User: The target is a bacterial DUF4258 domain-containing protein, possibly just one domain of it. Where does this antibody Fv sit on it?

Target: MHSHRFDRPIRITAHARNRMIERGIDEILLQDLIETGEVRHKDDRRLWIAKCYPQRNDNLVCAAAALESALVIKTLMHHFSWEKKP

Starting Fv: VH: QVQLVQSGAEVKKPGSSVKVSCKASGYNFLNYDMHWVRQAPGQGLEWIGWIMTLFGITEYNEKFKGKATITADESTNTAYMELSSLRSEDTAVYYCARLPDDDISDYWGQGTLVTVSS VL: DIQMTQSPSTLSASVGDRVTITCRSSQSIIDSLGYDFLEWYQQKPGKAPKLLIYKGSNLASGVPARFSGSGSGTEFTLTISSLQPDDFATYYCFQSLRDPFTFGQGTKVEVK

Here is the predicted structure of the unmutated complex.
Amino acid sequence: MHSHRFDRPIRITAHARNRMIERGIDEILLQDLIETGEVRHKDDRRLWIAKCYPQRNDNLVCAAAALESALVIKTLMHHFSWEKKP
Amino acid sequence: QVQLVQSGAEVKKPGSSVKVSCKASGYNFLNYDMHWVRQAPGQGLEWIGWIMTLFGITEYNEKFKGKATITADESTNTAYMELSSLRSEDTAVYYCARLPDDDISDYWGQGTLVTVSS
Amino acid sequence: DIQMTQSPSTLSASVGDRVTITCRSSQSIIDSLGYDFLEWYQQKPGKAPKLLIYKGSNLASGVPARFSGSGSGTEFTLTISSLQPDDFATYYCFQSLRDPFTFGQGTKVEVK
Repeated sequence: MHSHRFDRPIRITAHARNRMIERGIDEILLQDLIETGEVRHKDDRRLWIAKCYPQRNDNLVCAAAALESALVIKTLMHHFSWEKKP
Repeated sequence: QVQLVQSGAEVKKPGSSVKVSCKASGYNFLNYDMHWVRQAPGQGLEWIGWIMTLFGITEYNEKFKGKATITADESTNTAYMELSSLRSEDTAVYYCARLPDDDISDYWGQGTLVTVSS
Repeated sequence: DIQMTQSPSTLSASVGDRVTITCRSSQSIIDSLGYDFLEWYQQKPGKAPKLLIYKGSNLASGVPARFSGSGSGTEFTLTISSLQPDDFATYYCFQSLRDPFTFGQGTKVEVK
């Protein structure tokens, strides 16, 4: 997987893949989330990417990611709100 | 040299709470997650939960949800685990650990004995 | 939850014996890339556990070559080819693929 938005490979940790399976998030949805979701940075390395998917009942869907030589997807959250981000 | 140094043993009464600290040194704290594991006297190891130190995101064994609260302070390189509403069955040694991920090494704190007695 | 079941619970052995400990998972613990998320730990009384084997069969740093791990999917084996005095301890398997992460109940290897 590769991100055009971040101009780097996407690397998905084992934990993030387990959350994807548990929460019904496939690589197509994840790719769309990364390329089109709302990005908020904590700092130069840490960011969240979140988006609403109208067909889902567990919005928002959010990736917590690290900007390194790859975009490292650390986890996938659901029922996410910006007010309650960690 | 990687070290995990835990706070000292605690003797607590039922119904109280305790907060165990785990200070990390010798590595970049935010690059590695922190796990908490307990061992009741004469019993095996139980995984309590972990914190993704980079984001402060936690996951818990269901058995310990509502009992344990795991936090981390990146400014002091310290992870914490708080146990609430202590009961005698919470008597155990509690370990913090940096478990293998992409790394071929593990590191454990020395353990913190928490004794709950009336 | 993935249950990890070790066999035997207690094992009596002499120095020089070949020791085999089995761990079974209630579900496959292979990830999507084919890695087994199975660790083996050694613990001596009053001490923290110590990693022996990671990813099912890989020897951790500083662990003697007499230790080996084998198996895949749902069944895993820790072998000590020639038991040494330092090897009398309790051994735990651990899965780290799915929450909650789980230990086996332990296998105590004790002097015969």

Expert: The modelled site joins a helix bearing H15, N18 and R19 to strands bearing R46, W48 and K74, with R45 in an adjoining loop. All structures here are computed, and every effect on binding comes from calculation rather than experiment. H: and L: mark the binder's heavy and light chains, and target residues have no prefix. Numbering runs sequentially along each chain.

User: What does H:L54->Y + H:I57->V + L:L97->I do?

Expert: It is predicted to be strongly deleterious against the starting design, our reference until something improves on it. In CDR-H2, H:L54 lies against R46 and K74 and H:I57 against P86, while L:L97 in CDR-L3 has a backbone hydrogen bond with N18. The mutant cannot be placed reliably. Tyrosine may be too bulky, but no edit is isolated.

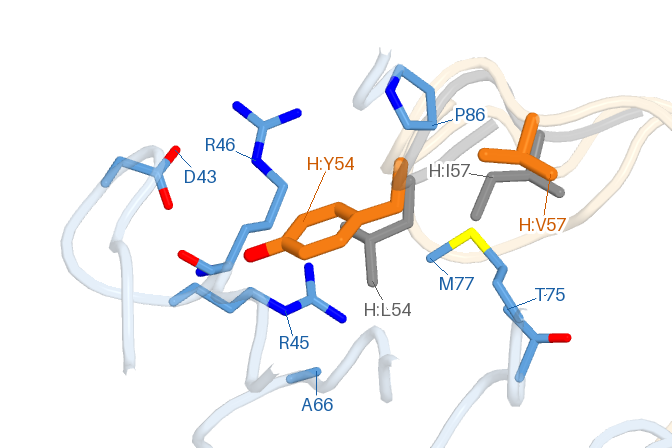
H:L54->Y + H:I57->V overlaid on the reference pose near R46 and P86, with old side chains gray, new ones orange and target residues blue. In every panel, a dashed line is a polar contact in that particular model; the text follows the consensus of the predictions, so the two can differ.

User: What about L:L97->T + L:R98->T?

Expert: This is a poorer predicted binder. Both CDR-L3 positions lose their hydrogen bonds to N18, leaving L:T97 grazing N18 and L:T98 grazing E22. The short threonines probably hold the loop less closely against the target helix.

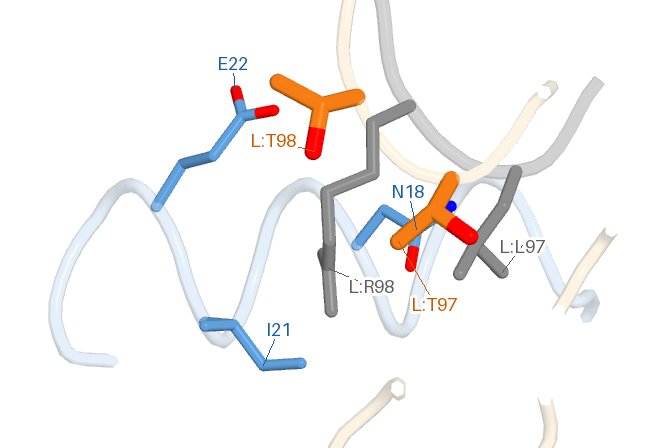
L:L97->T + L:R98->T beside N18, I21 and E22.

User: And H:L54->V + H:E59->R + L:D99->Y?

Expert: Predicted binding is much poorer, with no dependable pose. In the reference, H:E59 and L:D99 both form salt bridges with R19. Removing these acids and putting a positive charge near that arginine is a plausible cause, though valine may also pack less well against R46 and K74.

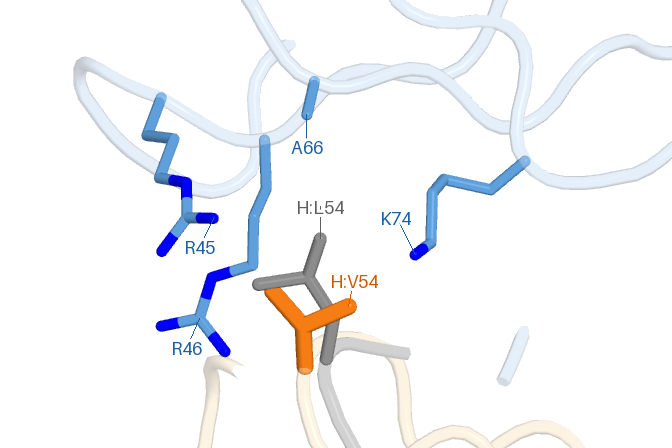
H:L54->V overlaid on the reference pose near R46, A66 and K74.

User: How does H:M52->S + H:I57->L fare?

Expert: It is a far poorer predicted binder, and its placement is uncertain. H:M52 in CDR-H2 normally rests against K74 and T75, a space that small, polar serine probably cannot fill. The altered branching at H:57, beside P86, could contribute too.

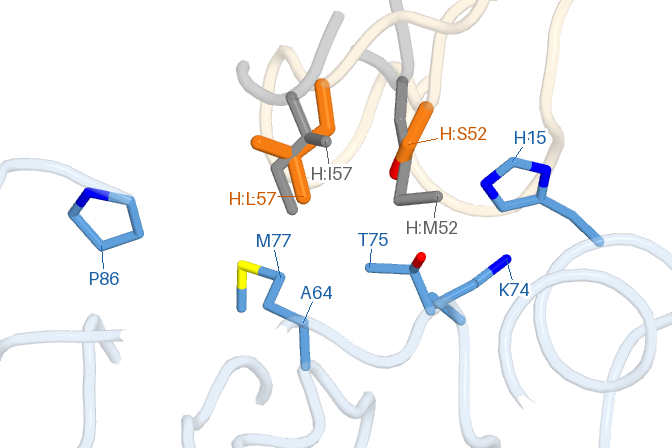
H:M52->S + H:I57->L with K74, T75 and P86.

User: What happens with L:L97->Y alone?

Expert: The edit is predicted to be strongly deleterious. The backbone hydrogen bond to N18 disappears, and tyrosine only brushes N18, R19 and I21. The larger ring may displace the loop, which would show how a side chain can matter even to a backbone contact.

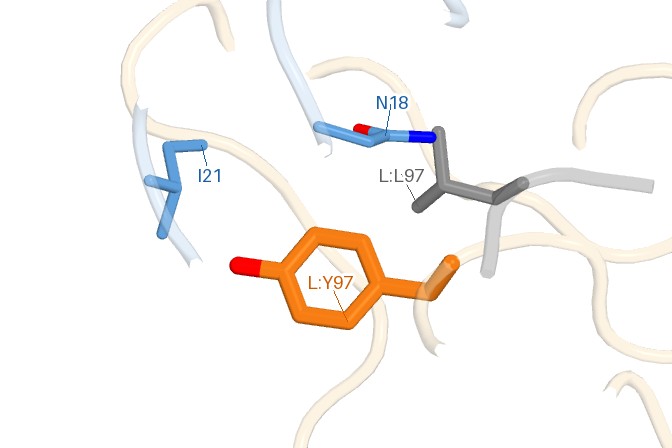
L:L97->Y beside N18 and I21.

User: And H:N31->D + H:M52->A?

Expert: Together they give a much poorer predicted binder, without a trustworthy pose. H:N31 in CDR-H1 hydrogen-bonds to R45, a partner that should suit aspartate. Suspicion therefore falls on alanine, which removes most of the side chain lying against K74 and T75, although this pair cannot separate the effects.

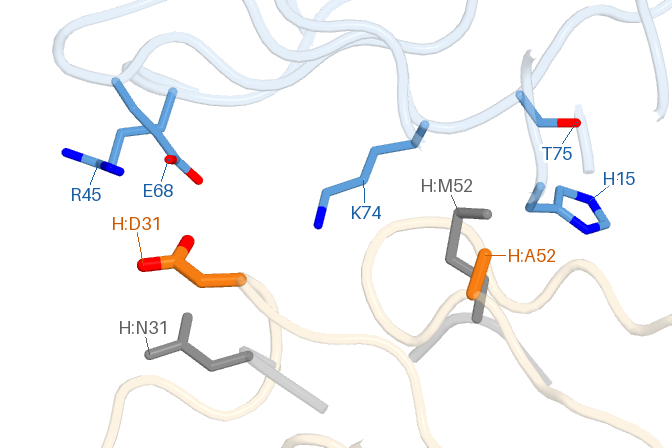
H:N31->D + H:M52->A with R45, E68, K74 and T75.

User: What does H:E59->Y change?

Expert: It is predicted to be deleterious. This CDR-H2 position gives up its salt bridge with R19, and the tyrosine instead leans on H15 and hydrogen-bonds to H15 and T75. Those new contacts apparently do not repay the lost charge pairing.

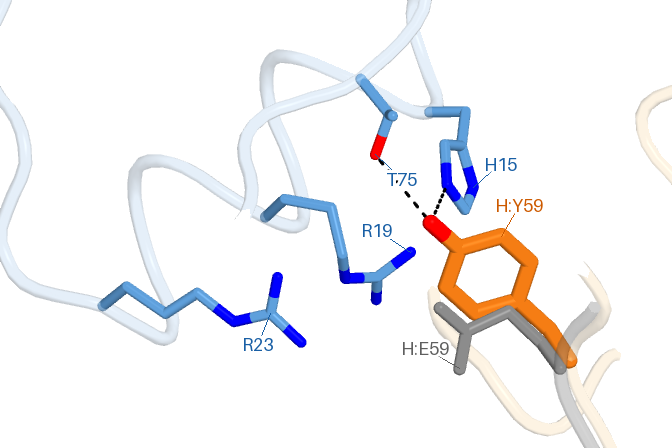
H:E59->Y among H15, R19, R23 and T75.

User: How about H:F55->W + H:I57->V + L:S32->R?

Expert: The predicted effect is strongly deleterious, and no clear pose emerges. H:F55 in CDR-H2 nestles among R46, W48, A64, A65 and K74, where tryptophan may not fit. Valine also shortens the side chain by P86, and replacing L:S32 in CDR-L1 puts a positive charge near R17, which the serine only skims.

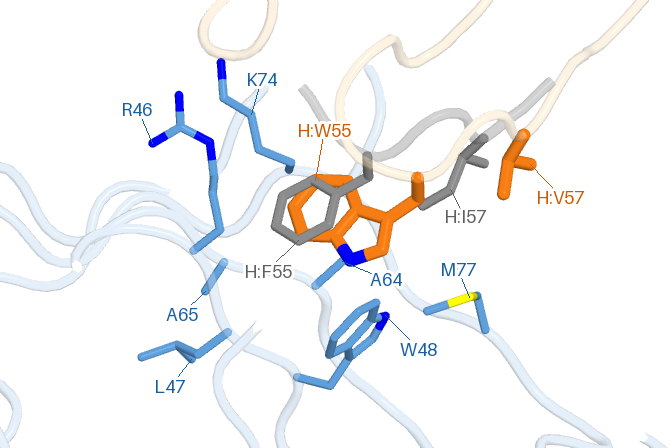
H:F55->W + H:I57->V with R46, W48, A64 and K74.

User: What about H:N31->D + L:D99->E?

Expert: This is a better predicted binder and becomes the reference. H:D31 turns the hydrogen bond with R45 into a salt bridge, despite lying near the negative E68. The longer L:E99 keeps the salt bridge to R19. The new charge pair is a likely source of the gain, but either edit could contribute.

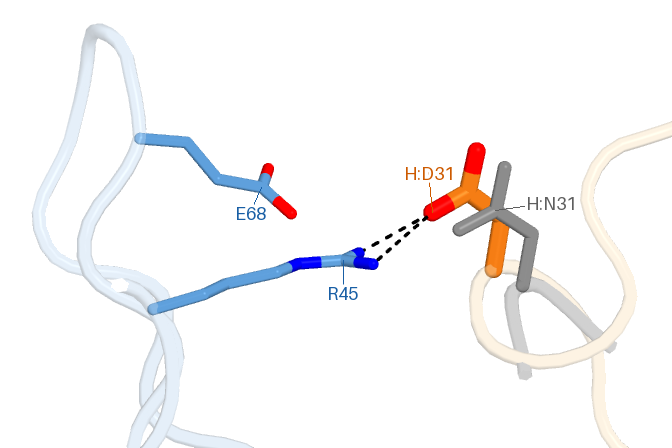
H:N31->D beside R45 and E68.

User: And H:E59->Q + L:F37->E + L:L97->H?

Expert: Against the new reference, it is a far poorer predicted binder that cannot be positioned with confidence. Glutamine lacks the charge that pairs with R19, glutamate replaces a CDR-L1 ring resting on A14, and histidine alters the position bonded to N18. Any of these could be costly.

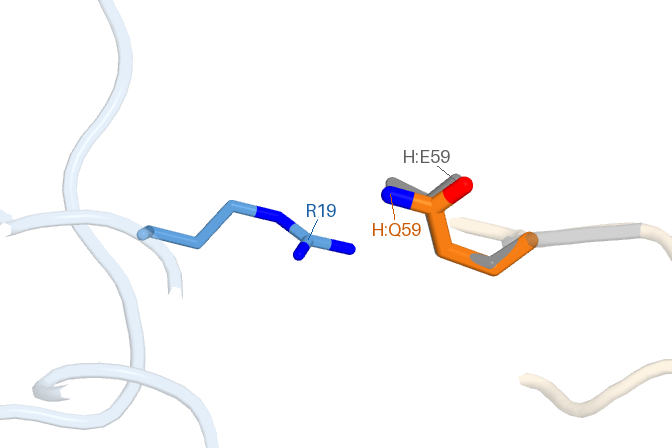
H:E59->Q overlaid on the reference pose beside R19.

User: What does H:D33->N + H:M34->I + H:I104->P do?

Expert: It is predicted to be beneficial, and all three edits enter the reference. H:D33 in CDR-H1 has only a marginal contact with K74, and none of the new residues touches the target consistently. Elsewhere, L:R98 gains a salt bridge with E22, while L:E99 comes near that same acid. Proline may stiffen CDR-H3, or isoleucine adjust the support for CDR-H1, but contacts at the edited positions do not explain the gain.

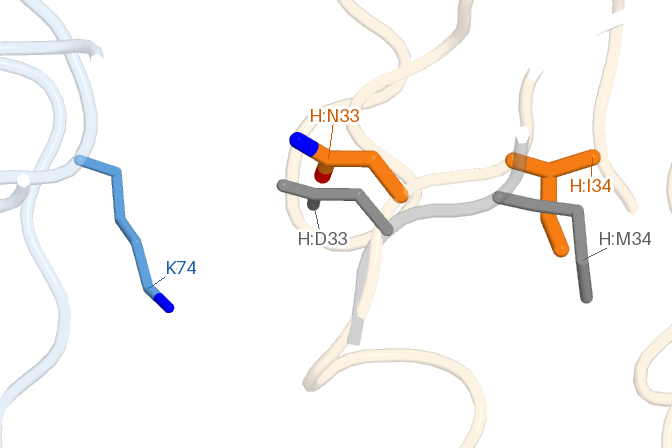
H:D33->N + H:M34->I with K74.

User: How does H:D31->Y + H:F55->W compare?

Expert: It is a much poorer predicted binder, with an unresolved pose. Tyrosine removes the charge facing R45, and tryptophan again enlarges the ring beside W48 and A64. Lost attraction and crowding are both plausible.

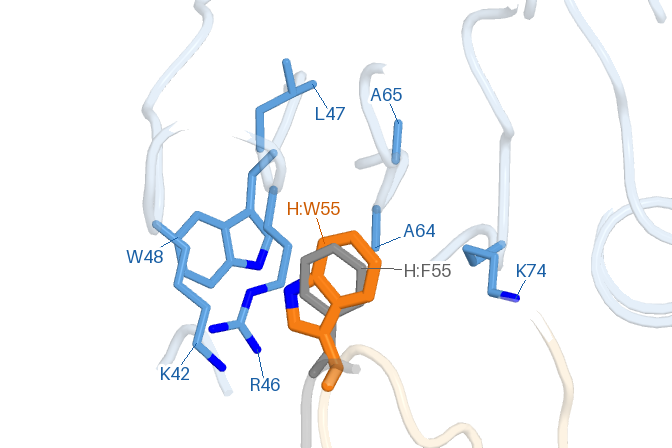
H:F55->W among R46, W48, A64, A65 and K74.

User: And H:D31->Y + L:L33->F?

Expert: This pair is predicted to be strongly deleterious. H:Y31 hydrogen-bonds to R45, lies against E68 and makes a backbone hydrogen bond with K74, but the salt bridge is gone. In CDR-L1, L:F33 rests on R17 as leucine does, and L:E99 is no longer close to E22. Losing the R45 charge pair may outweigh the additions, though the phenylalanine could share the blame.

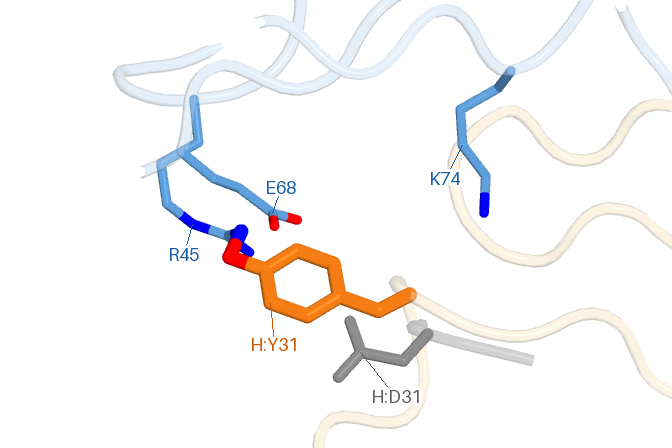
H:D31->Y with R45, E68 and K74.

User: What about H:F55->N + H:I57->Q + H:D102->M?

Expert: Predicted binding is far poorer, and the mutant has no reliable placement. Polar amides replace the hydrophobic side chains beside W48 and P86, probably weakening the packing there. H:D102 in CDR-H3 only grazes R11, so the effect of losing its charge is harder to judge.

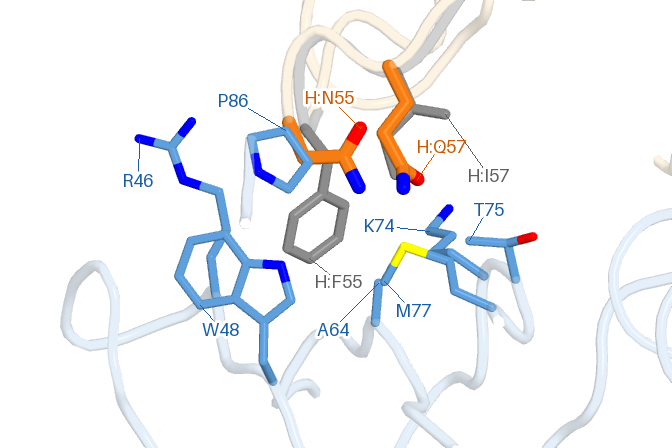
H:F55->N + H:I57->Q overlaid on the reference pose near W48, K74 and P86.

User: What happens with H:L54->M?

Expert: The edit is predicted to be beneficial and joins the reference. Methionine keeps the backbone hydrogen bond to R46 and the packing against R46 and K74, and it also reaches A66. Its longer, unbranched, flexible side chain seems to fill space that leucine leaves open. As the only edit, it earns the credit.

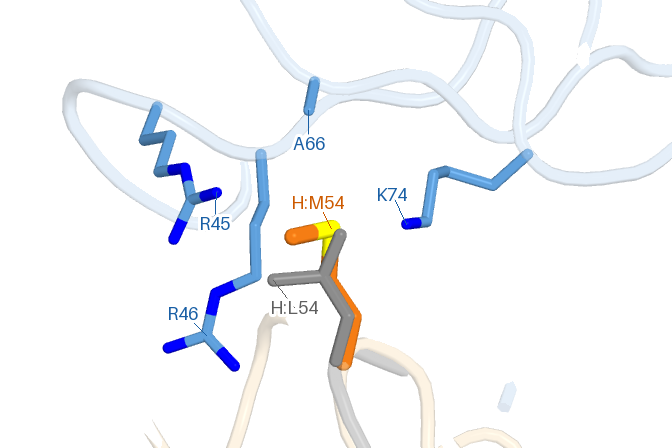
H:L54->M among R45, R46, A66 and K74.

User: How about H:L30->Y + H:F55->M?

Expert: The result is a much poorer predicted binder whose pose is uncertain. Methionine is hydrophobic, but may not reproduce the flat ring of H:F55 against the strands. Tyrosine also adds bulk in CDR-H1, where H:L30 only brushes R45 and R46.

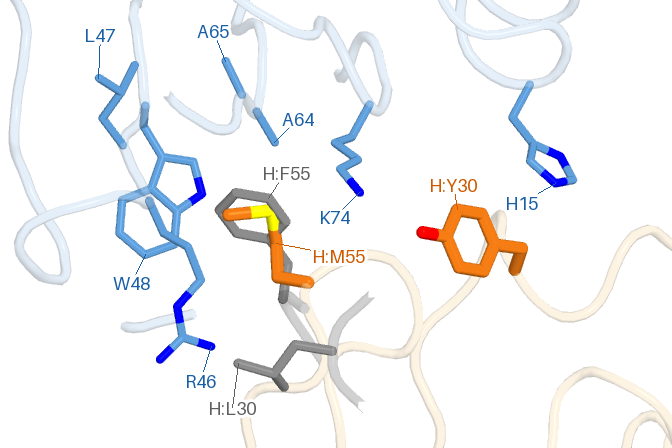
H:L30->Y + H:F55->M with R46, W48, A64 and K74.

User: And H:F55->L + L:L33->M + L:L97->I?

Expert: These are predicted to be strongly deleterious, leaving no convincing pose. All stay hydrophobic, but they change the shapes presented to the W48 patch, R17 and N18, respectively. Hydrophobicity alone seems insufficient for at least one of these positions.

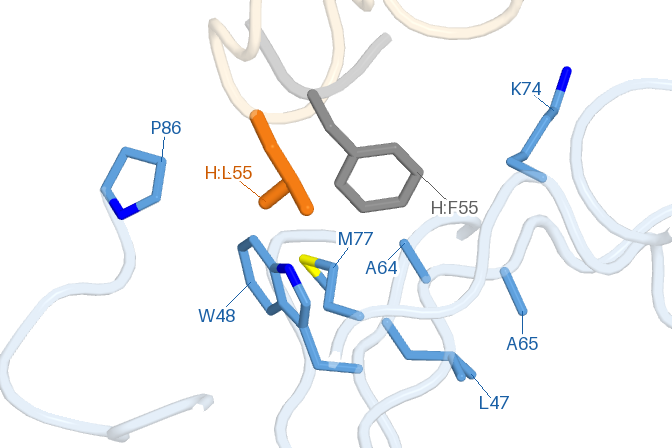
H:F55->L with W48, A64, A65 and K74.

User: What does H:M54->L + H:D102->E + L:L33->Y do?

Expert: It makes a far poorer predicted binder. Returning to leucine loses the A66 contact, while H:E102, like the aspartate, only skims R11, T13 and A14. L:Y33 stays against R17 and adds a hydrogen bond to it. Undoing the methionine probably accounts for part of the loss, but the contacts do not clearly explain its size.

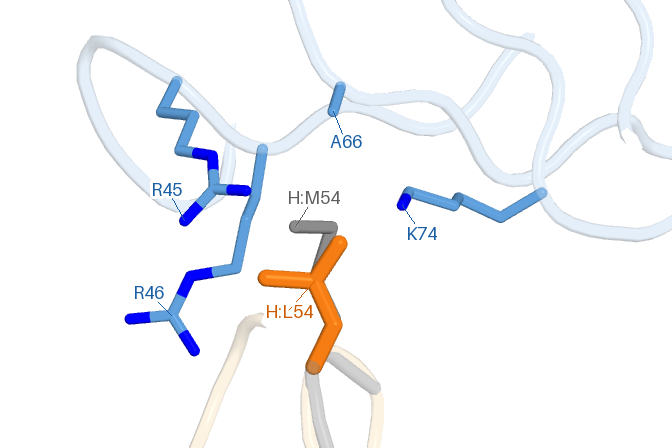
H:M54->L among R45, R46, A66 and K74.

User: Which design comes out best overall?

Expert: The one carrying H:N31->D + H:D33->N + H:M34->I + H:L54->M + H:I104->P + L:D99->E. It is a far better predicted binder than the start, and its interface is modelled with confidence.

Final Fv: VH: QVQLVQSGAEVKKPGSSVKVSCKASGYNFLDYNIHWVRQAPGQGLEWIGWIMTMFGITEYNEKFKGKATITADESTNTAYMELSSLRSEDTAVYYCARLPDDDPSDYWGQGTLVTVSS VL: DIQMTQSPSTLSASVGDRVTITCRSSQSIIDSLGYDFLEWYQQKPGKAPKLLIYKGSNLASGVPARFSGSGSGTEFTLTISSLQPDDFATYYCFQSLREPFTFGQGTKVEVK

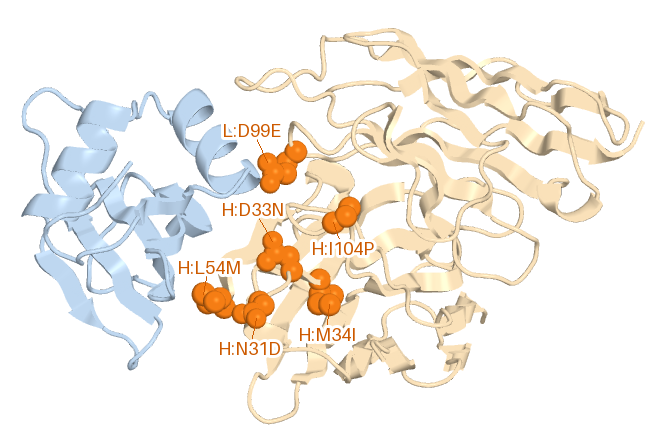
The whole final complex, with the target pale blue, the binder pale orange and side chains that differ from the start as orange spheres.

User: So what does this target want from a binder?

Expert: The predictions favor acids facing its arginines: H:D31 at R45, and H:E59 with L:E99 at R19. The framework residue H:E74 likewise pairs with R46, though no mutant probes it.

They also favor closely fitted hydrophobic side chains in CDR-H2: H:M52 against K74 and T75, H:M54 reaching A66, H:F55 beside W48, and H:I57 at P86, with the unedited H:W50 on H15. Along the helix, L:L97 keeps its backbone hydrogen bond to N18, while L:L33 and L:F37 cover R17 and A14. H:N33, H:I34 and H:P104 are favored as a group, perhaps for shaping the loops.

The predictions argue against removing the acids at R19 or R45, placing tyrosine at L:97, shrinking H:M52 or replacing H:F55. Of these warnings, only the tyrosines at H:59 and L:97 rest on single edits. Overall, the favored changes preserve the charge pairs and extend the existing packing.